# A nanobody against a Bacillus phage tail spike protein

Target, from the tail spike protein: MSKANHLLHIVDYKTDQIIGVIQEKNYWNDIRQWEIKNNIDQLEFNTMDGTKESAKLMQQNLIVKQTRDGTFVSYVITESEQDATDRSKKIHALGEHTKLKKAAVIKPQTLQA

Starting nanobody (VHH): QVQLVESGGGLVQPRGSLRLSCAASGFTRRPLAMSWYRQAPGKEREMVSTIFIGHGYTNYSDSVKGRFTISRDNAKNTVYLHMNSLKPEDTAVYYCNAWTIRGNPWGQGTQVTVSS

The site lay mainly on target strands, where hydrophobic Val11, Ile18, Val21, Leu62, Val64 and Phe72 were accompanied by polar Asp16, Gln17 and Gln66. Numbering is sequential along each chain, not by an antibody scheme. Below, mutated residues belong to the binder and their contact partners to the target. All structures and binding changes were computed, and none was confirmed by measurement.

## The hydrophobic patch and its margins

Step 1 introduced Leu32→Trp/Ile53→Val/His55→Met. In CDR1, Leu32 had packed against Val11 and Ile18; in CDR2, Ile53 had grazed Ile18, and His55 had touched Ile18 and Val21. Predicted affinity decreased sharply, and the starting design was kept. No reliable pose emerged, so no single mutation could be blamed.

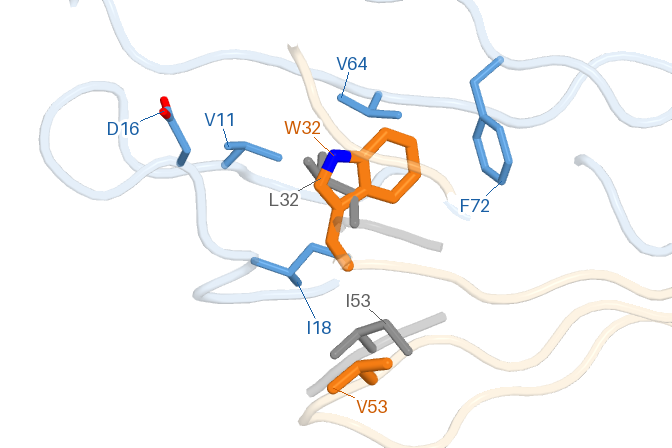
Leu32→Trp/Ile53→Val near target Val11, Ile18 and Phe72, with old side chains gray, new ones orange and target residues blue. In every panel, a dashed line is a polar contact in that particular model; the text counts only contacts that most of the models share.

Step 2 made Phe52→Trp/Asn104→Ser. CDR2's Phe52 had contacted Ala4, His9, Ile18, Gln66 and Phe72, while CDR3's Asn104 had only brushed Leu100. Predicted affinity was higher, and this became the running best. In a shifted pose, Trp52 gave up Ala4 and Gln66 but reached Val64, and Ser104 made no lasting contact. The larger ring may have suited the hydrophobic patch, although neither mutation was tested alone.

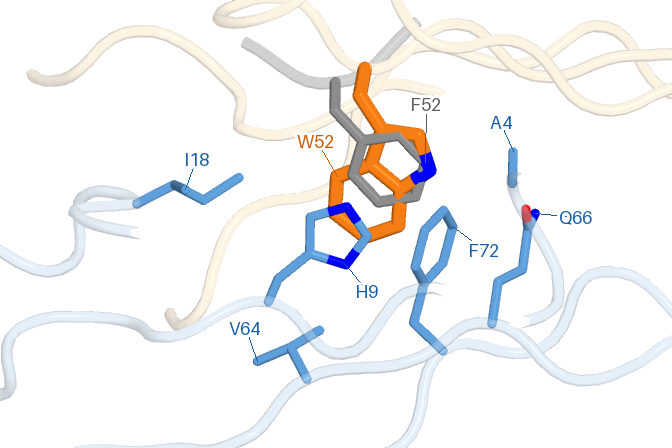
Phe52→Trp among target His9, Ile18, Val64 and Phe72.

Step 3 tested Ile101→Leu in CDR3, where isoleucine had touched Val11, Asp16 and Leu62. Predicted affinity was essentially unchanged, and the running best stood. Leucine lost Val11 but kept the other two, suggesting that the exact branching mattered little.

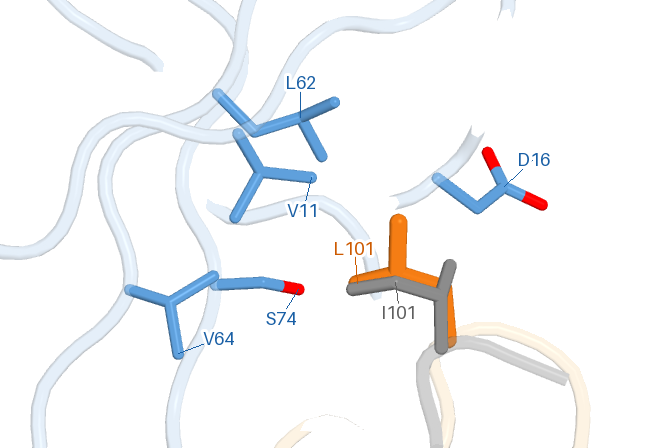
Ile101→Leu beside target Val11, Asp16 and Leu62.

Step 4 combined Arg30→Asn/Trp52→Leu/Ile101→Arg. CDR1's Arg30 had hydrogen-bonded through its backbone to Gln17, Trp52 had covered His9, Ile18, Val64 and Phe72, and Ile101 had its three partners. Predicted binding stayed level, and the set was dropped. Asn30 kept the backbone bond, Leu52 lost Val64, and Arg101 formed salt bridges with Asp16 and Glu96. Charge pairing may have offset reduced packing.

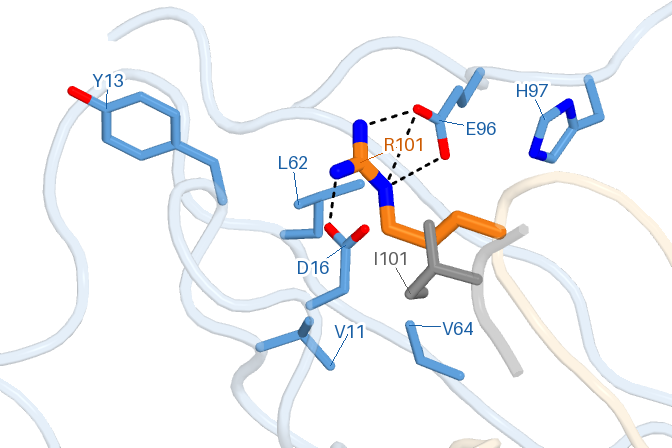
Ile101→Arg near target Asp16, Leu62, Glu96 and His97.

Step 5 placed Ser35→Pro at a CDR1 position that had scarcely reached Gln66 and Phe72. Predicted affinity held steady, so serine remained. Proline packed against Phe72, but binder Ile101 lost its contacts, perhaps cancelling the gain.

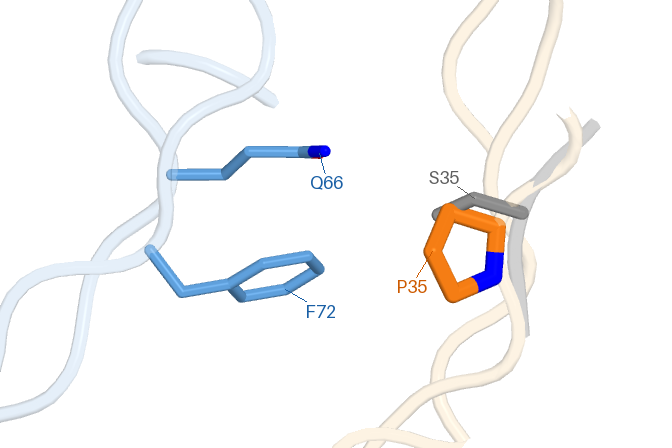
Ser35→Pro beside target Gln66 and Phe72.

Step 6 applied Thr50→Tyr/Trp99→Ile/Ile101→Thr. CDR2's Thr50 had hydrogen-bonded to Gln66, CDR3's Trp99 had rested on Val64 and Phe72, and Ile101 on Val11, Asp16 and Leu62. The set was predicted to destabilize the complex severely and was discarded. Without a dependable pose, crowding at 50 and lost hydrophobic surface in CDR3 were only possibilities.

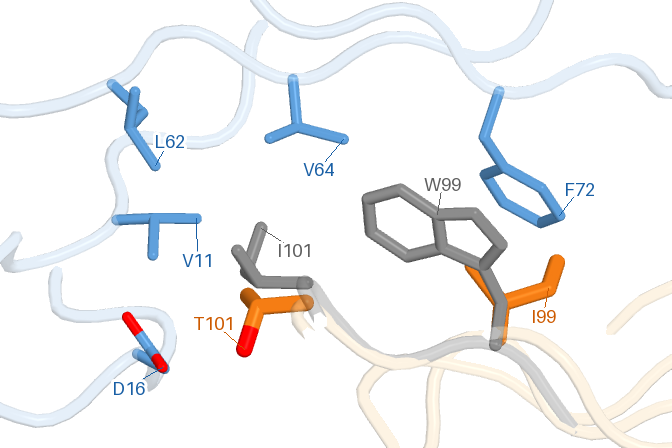
Trp99→Ile/Ile101→Thr overlaid on the earlier pose, near target Leu62, Val64 and Phe72.

## The strand from target Gln17 to Val21

Step 7 made His55→Tyr, where histidine by then touched only Val21. The mutation was predicted to strengthen binding and joined the running best. Tyrosine lay across Ile18, Gly20 and Val21 and hydrogen-bonded to the Ile19 backbone. Glycine's lack of a side chain probably let the longer ring lie close to the strand.

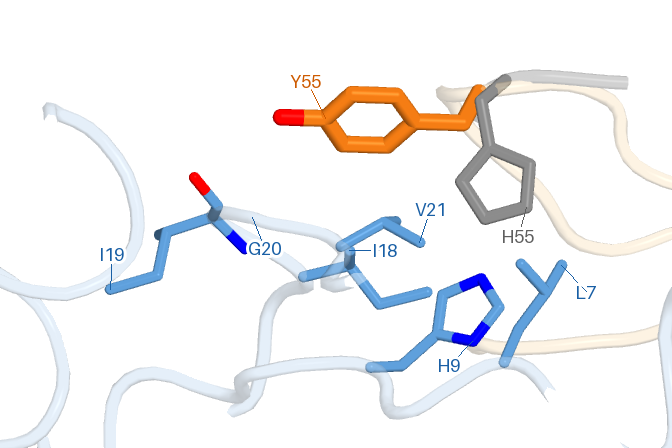
His55→Tyr along target Ile18, Ile19, Gly20 and Val21.

Step 8 tried Arg30→Tyr. In the running best, arginine had bonded to Gln17 through both backbone and side chain. Predicted affinity barely moved, and arginine was retained. Tyrosine preserved only the backbone bond, as asparagine had, suggesting that the side chain mattered little here.

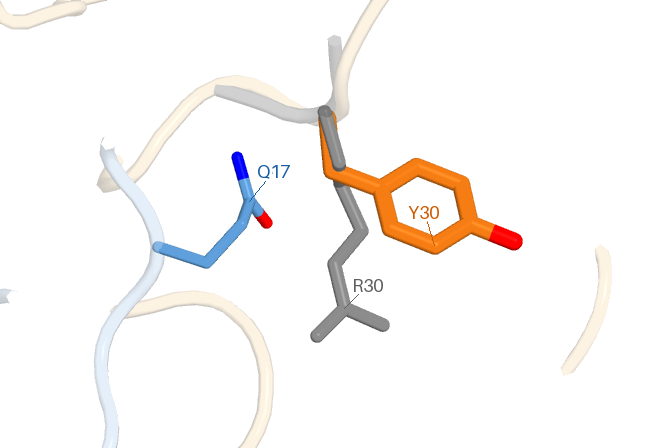
Arg30→Tyr beside target Gln17, with the old binder overlaid on the new pose.

Step 9 introduced Leu32→Val/Ala33→Val/Ile101→Tyr. Leu32 had contacted Val11, Gln17 and Ile18, neighbouring Ala33 had met Phe72, and Ile101 had touched Val11, Asp16 and Leu62. Predicted affinity was much lower, and the set was rejected. The pose was too uncertain to reveal why.

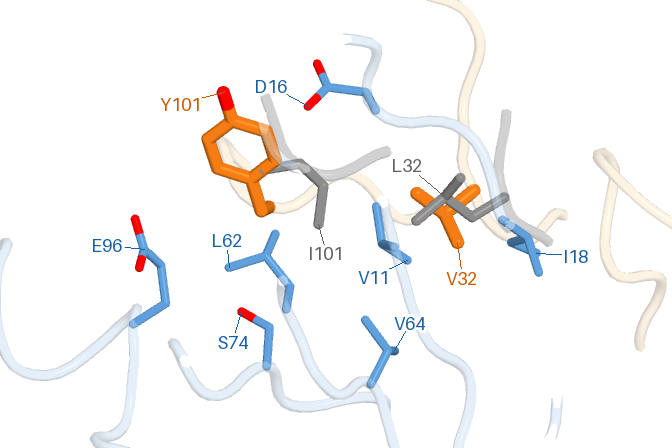
Leu32→Val/Ile101→Tyr near target Val11, Asp16, Ile18 and Leu62.

## Around target Gln66 and Phe72

Step 10 tested Thr50→Val alone. Threonine had hydrogen-bonded to Gln66 and packed against both it and Phe72. The mutation was predicted to weaken binding greatly and was not kept. The pose shifted, and valine touched only Phe72. Since valine closely matches threonine in shape but has a methyl in place of the hydroxyl, the lost hydrogen bond was the likely cause.

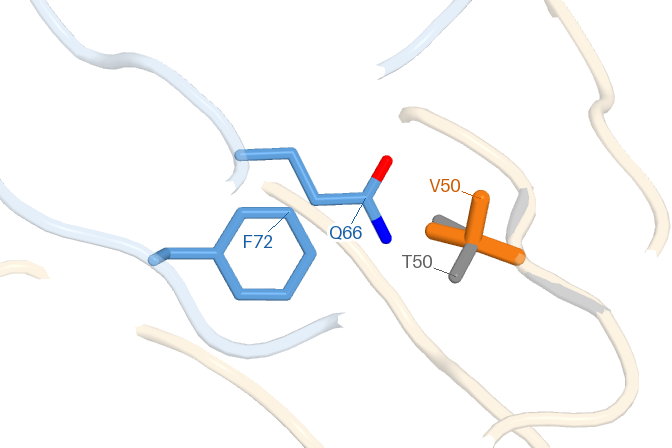
Thr50→Val beside target Gln66 and Phe72, with the old binder overlaid on the new pose.

Step 11 combined Leu32→Phe/Tyr55→Asn/Arg102→Lys. Leu32 had touched Val11, Gln17 and Ile18, Tyr55 had covered the Ile18 to Val21 stretch, and CDR3's Arg102 had formed a salt bridge with Asp16. Predicted affinity decreased steeply, leaving the running best in place. In an altered pose, Phe32 met Ile18, Val64 and Phe72, Asn55 bonded to His9, and Lys102 hardly reached Asp16. Losing both the strand packing and the salt bridge plausibly contributed.

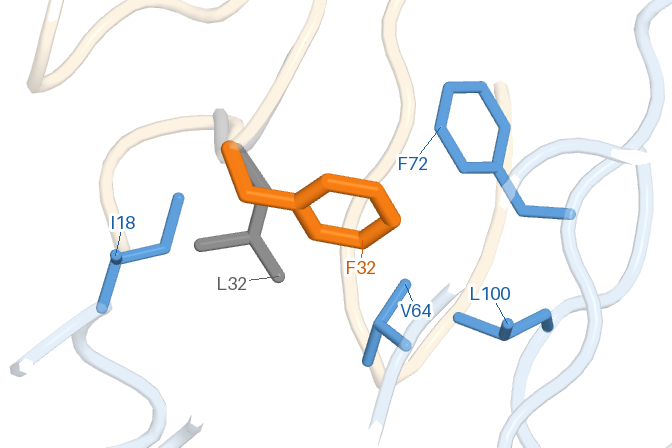
Leu32→Phe near target Ile18, Val64 and Phe72, with the old binder overlaid on the new pose.

Step 12 made Gly54→Pro/Trp99→Tyr/Ile101→Leu. CDR2's Gly54 had lacked a stable contact, Trp99 had packed against Val64 and Phe72, and Ile101 against Val11, Asp16 and Leu62. The set was predicted to boost binding and became the running best. Pro54 grazed Ile18, Tyr99 kept both partners, and Leu101 again lost Val11. These contacts did not explain the gain, though proline may have stiffened the loop.

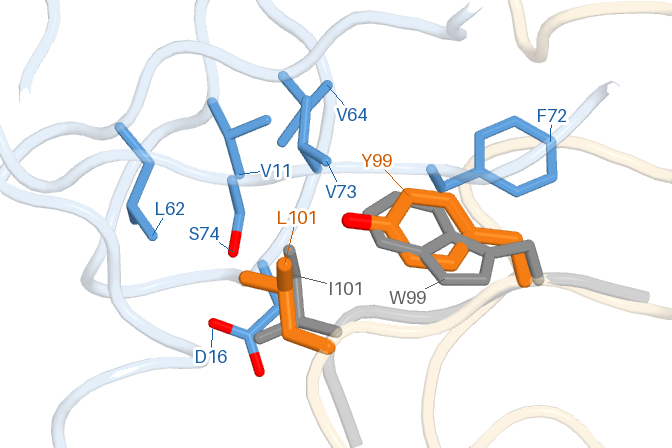
Trp99→Tyr/Ile101→Leu near target Asp16, Leu62, Val64 and Phe72.

## The CDR2 face

Step 13 applied Ala33→Leu/Ile53→Leu/Tyr57→Asn. Ala33 had contacted Phe72, Ile53 had skimmed Ile18, and Tyr57 had packed against Leu7 and Val21. Predicted affinity was far lower, so the set was abandoned. No trustworthy pose was obtained; crowding at 33 or loss of the ring at 57 could have been responsible.

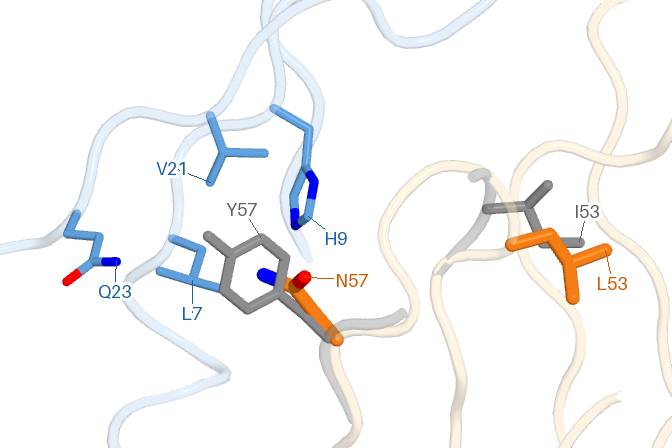
Ile53→Leu/Tyr57→Asn overlaid on the earlier pose, near target Leu7, His9, Val21 and Gln23.

Step 14 tested Tyr55→Thr, where the ring had spanned Ile18 through Val21 and bonded to the Ile19 backbone. Predicted affinity decreased, and tyrosine stayed. Threonine, like asparagine earlier, bonded to His9 instead. That bond apparently could not replace broad contact with the strand.

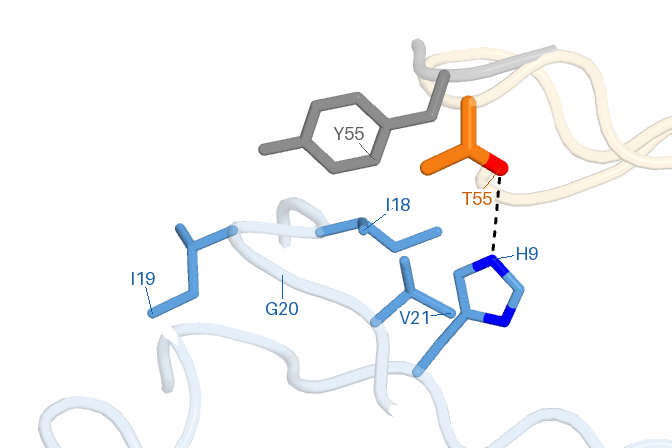
Tyr55→Thr near target His9 and Ile18 through Val21.

Step 15 tried Asn59→Tyr, at a residue that had hydrogen-bonded to Asn5 and Gln66. Predicted affinity was about the same, and asparagine was kept. Tyrosine packed against Ala4, Asn5 and Arg68 and bonded to the Arg68 backbone, seemingly an even exchange.

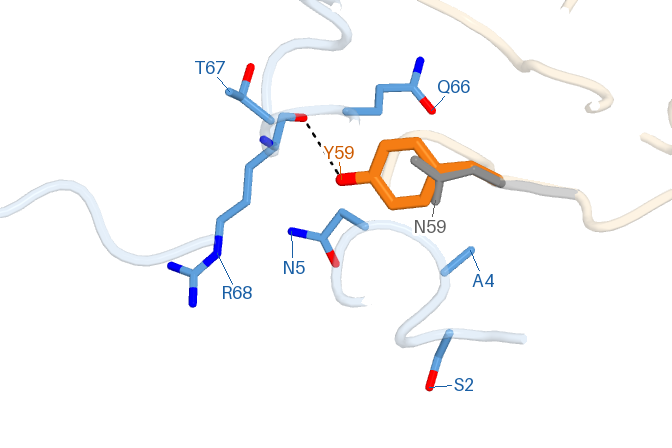
Asn59→Tyr near target Ala4, Asn5, Gln66 and Arg68.

## Around target Asp16

Step 16 introduced Tyr99→Leu/Leu101→Asp. Tyr99 had rested on Val64 and Phe72, and Leu101 on Asp16 and Leu62. The pair was predicted to diminish binding drastically and was discarded. No credible pose remained, but removing an aromatic ring and placing a carboxylate near target Asp16 were both plausible liabilities.

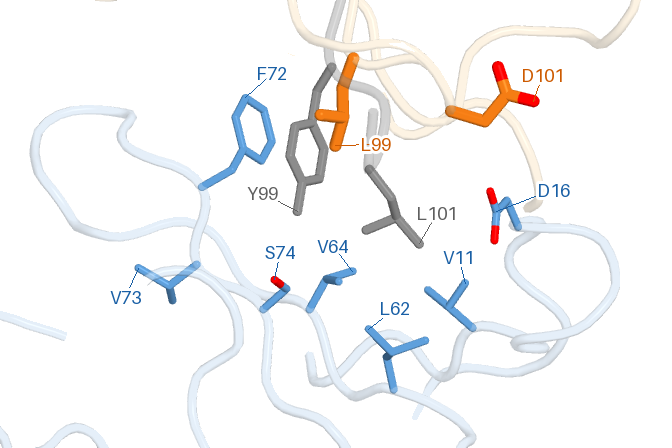
Tyr99→Leu/Leu101→Asp overlaid on the earlier pose, near target Asp16, Leu62, Val64 and Phe72.

Step 17 combined Arg30→Glu/Leu32→Tyr/Thr50→Asn. Arg30 had bonded to Gln17, Leu32 had packed against Gln17 and Ile18, and Thr50 had engaged Gln66 and Phe72. Predicted affinity was markedly lower, and the running best stood. Glu30 nearly lost Gln17, whereas Tyr32 added packing and a bond to the Asp16 backbone, and Asn50 still bonded to Gln66. Acid near target Asp16 may have hurt, but the effects could not be separated.

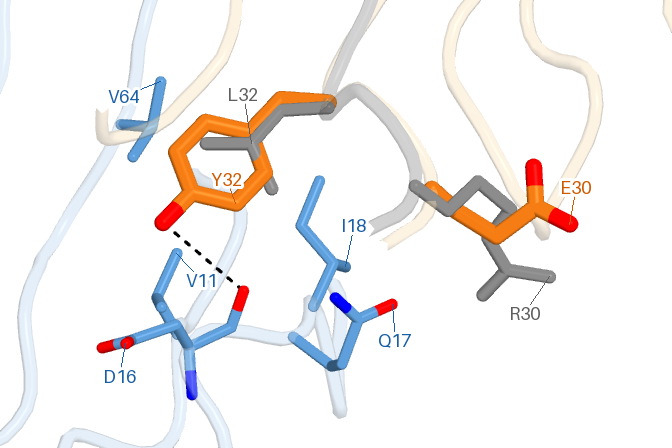
Arg30→Glu/Leu32→Tyr near target Val11, Asp16, Gln17 and Ile18.

## The interface as a whole

The best design came from step 12 and carried Phe52→Trp/Gly54→Pro/His55→Tyr/Trp99→Tyr/Ile101→Leu/Asn104→Ser. Its predicted affinity was far higher than that of the start, and its interface was modelled with confidence.

Final sequence: QVQLVESGGGLVQPRGSLRLSCAASGFTRRPLAMSWYRQAPGKEREMVSTIWIPYGYTNYSDSVKGRFTISRDNAKNTVYLHMNSLKPEDTAVYYCNAYTLRGSPWGQGTQVTVSS

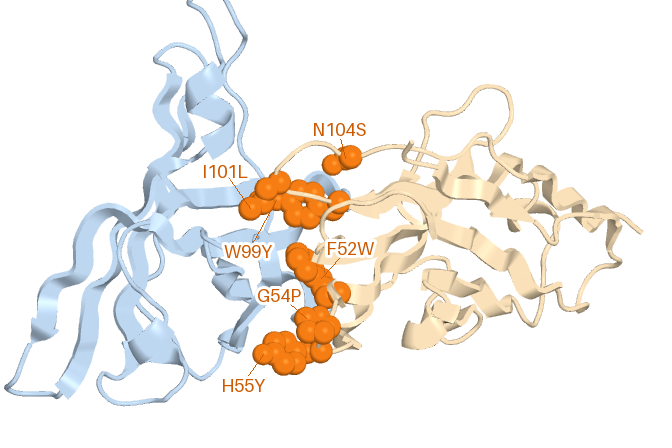
The final complex, with the target pale blue, the binder pale orange and side chains that differ from the start as orange spheres.

The predictions favored aromatic binder residues on the hydrophobic surface: Trp52 and Tyr99 over target Val64 and Phe72, Tyr57 against target Leu7 and Val21, and, best supported, Tyr55 along target Ile18 to Val21. Binder Thr50 supplied a small hydroxyl-bearing partner for target Gln66, while binder Arg29 and Arg102 paired with target Asp16. Binder position 101 accepted isoleucine, leucine or, in one combination, arginine, and positions 30, 35 and 59 showed some latitude.

The predictions argued against removing the hydroxyl at binder position 50 or putting a short polar residue at 55. On weaker evidence, drawn only from combined mutations, they also disfavored replacing binder Leu32, enlarging Ala33, losing the ring at 57 or 99, and bringing acidic side chains near target Asp16.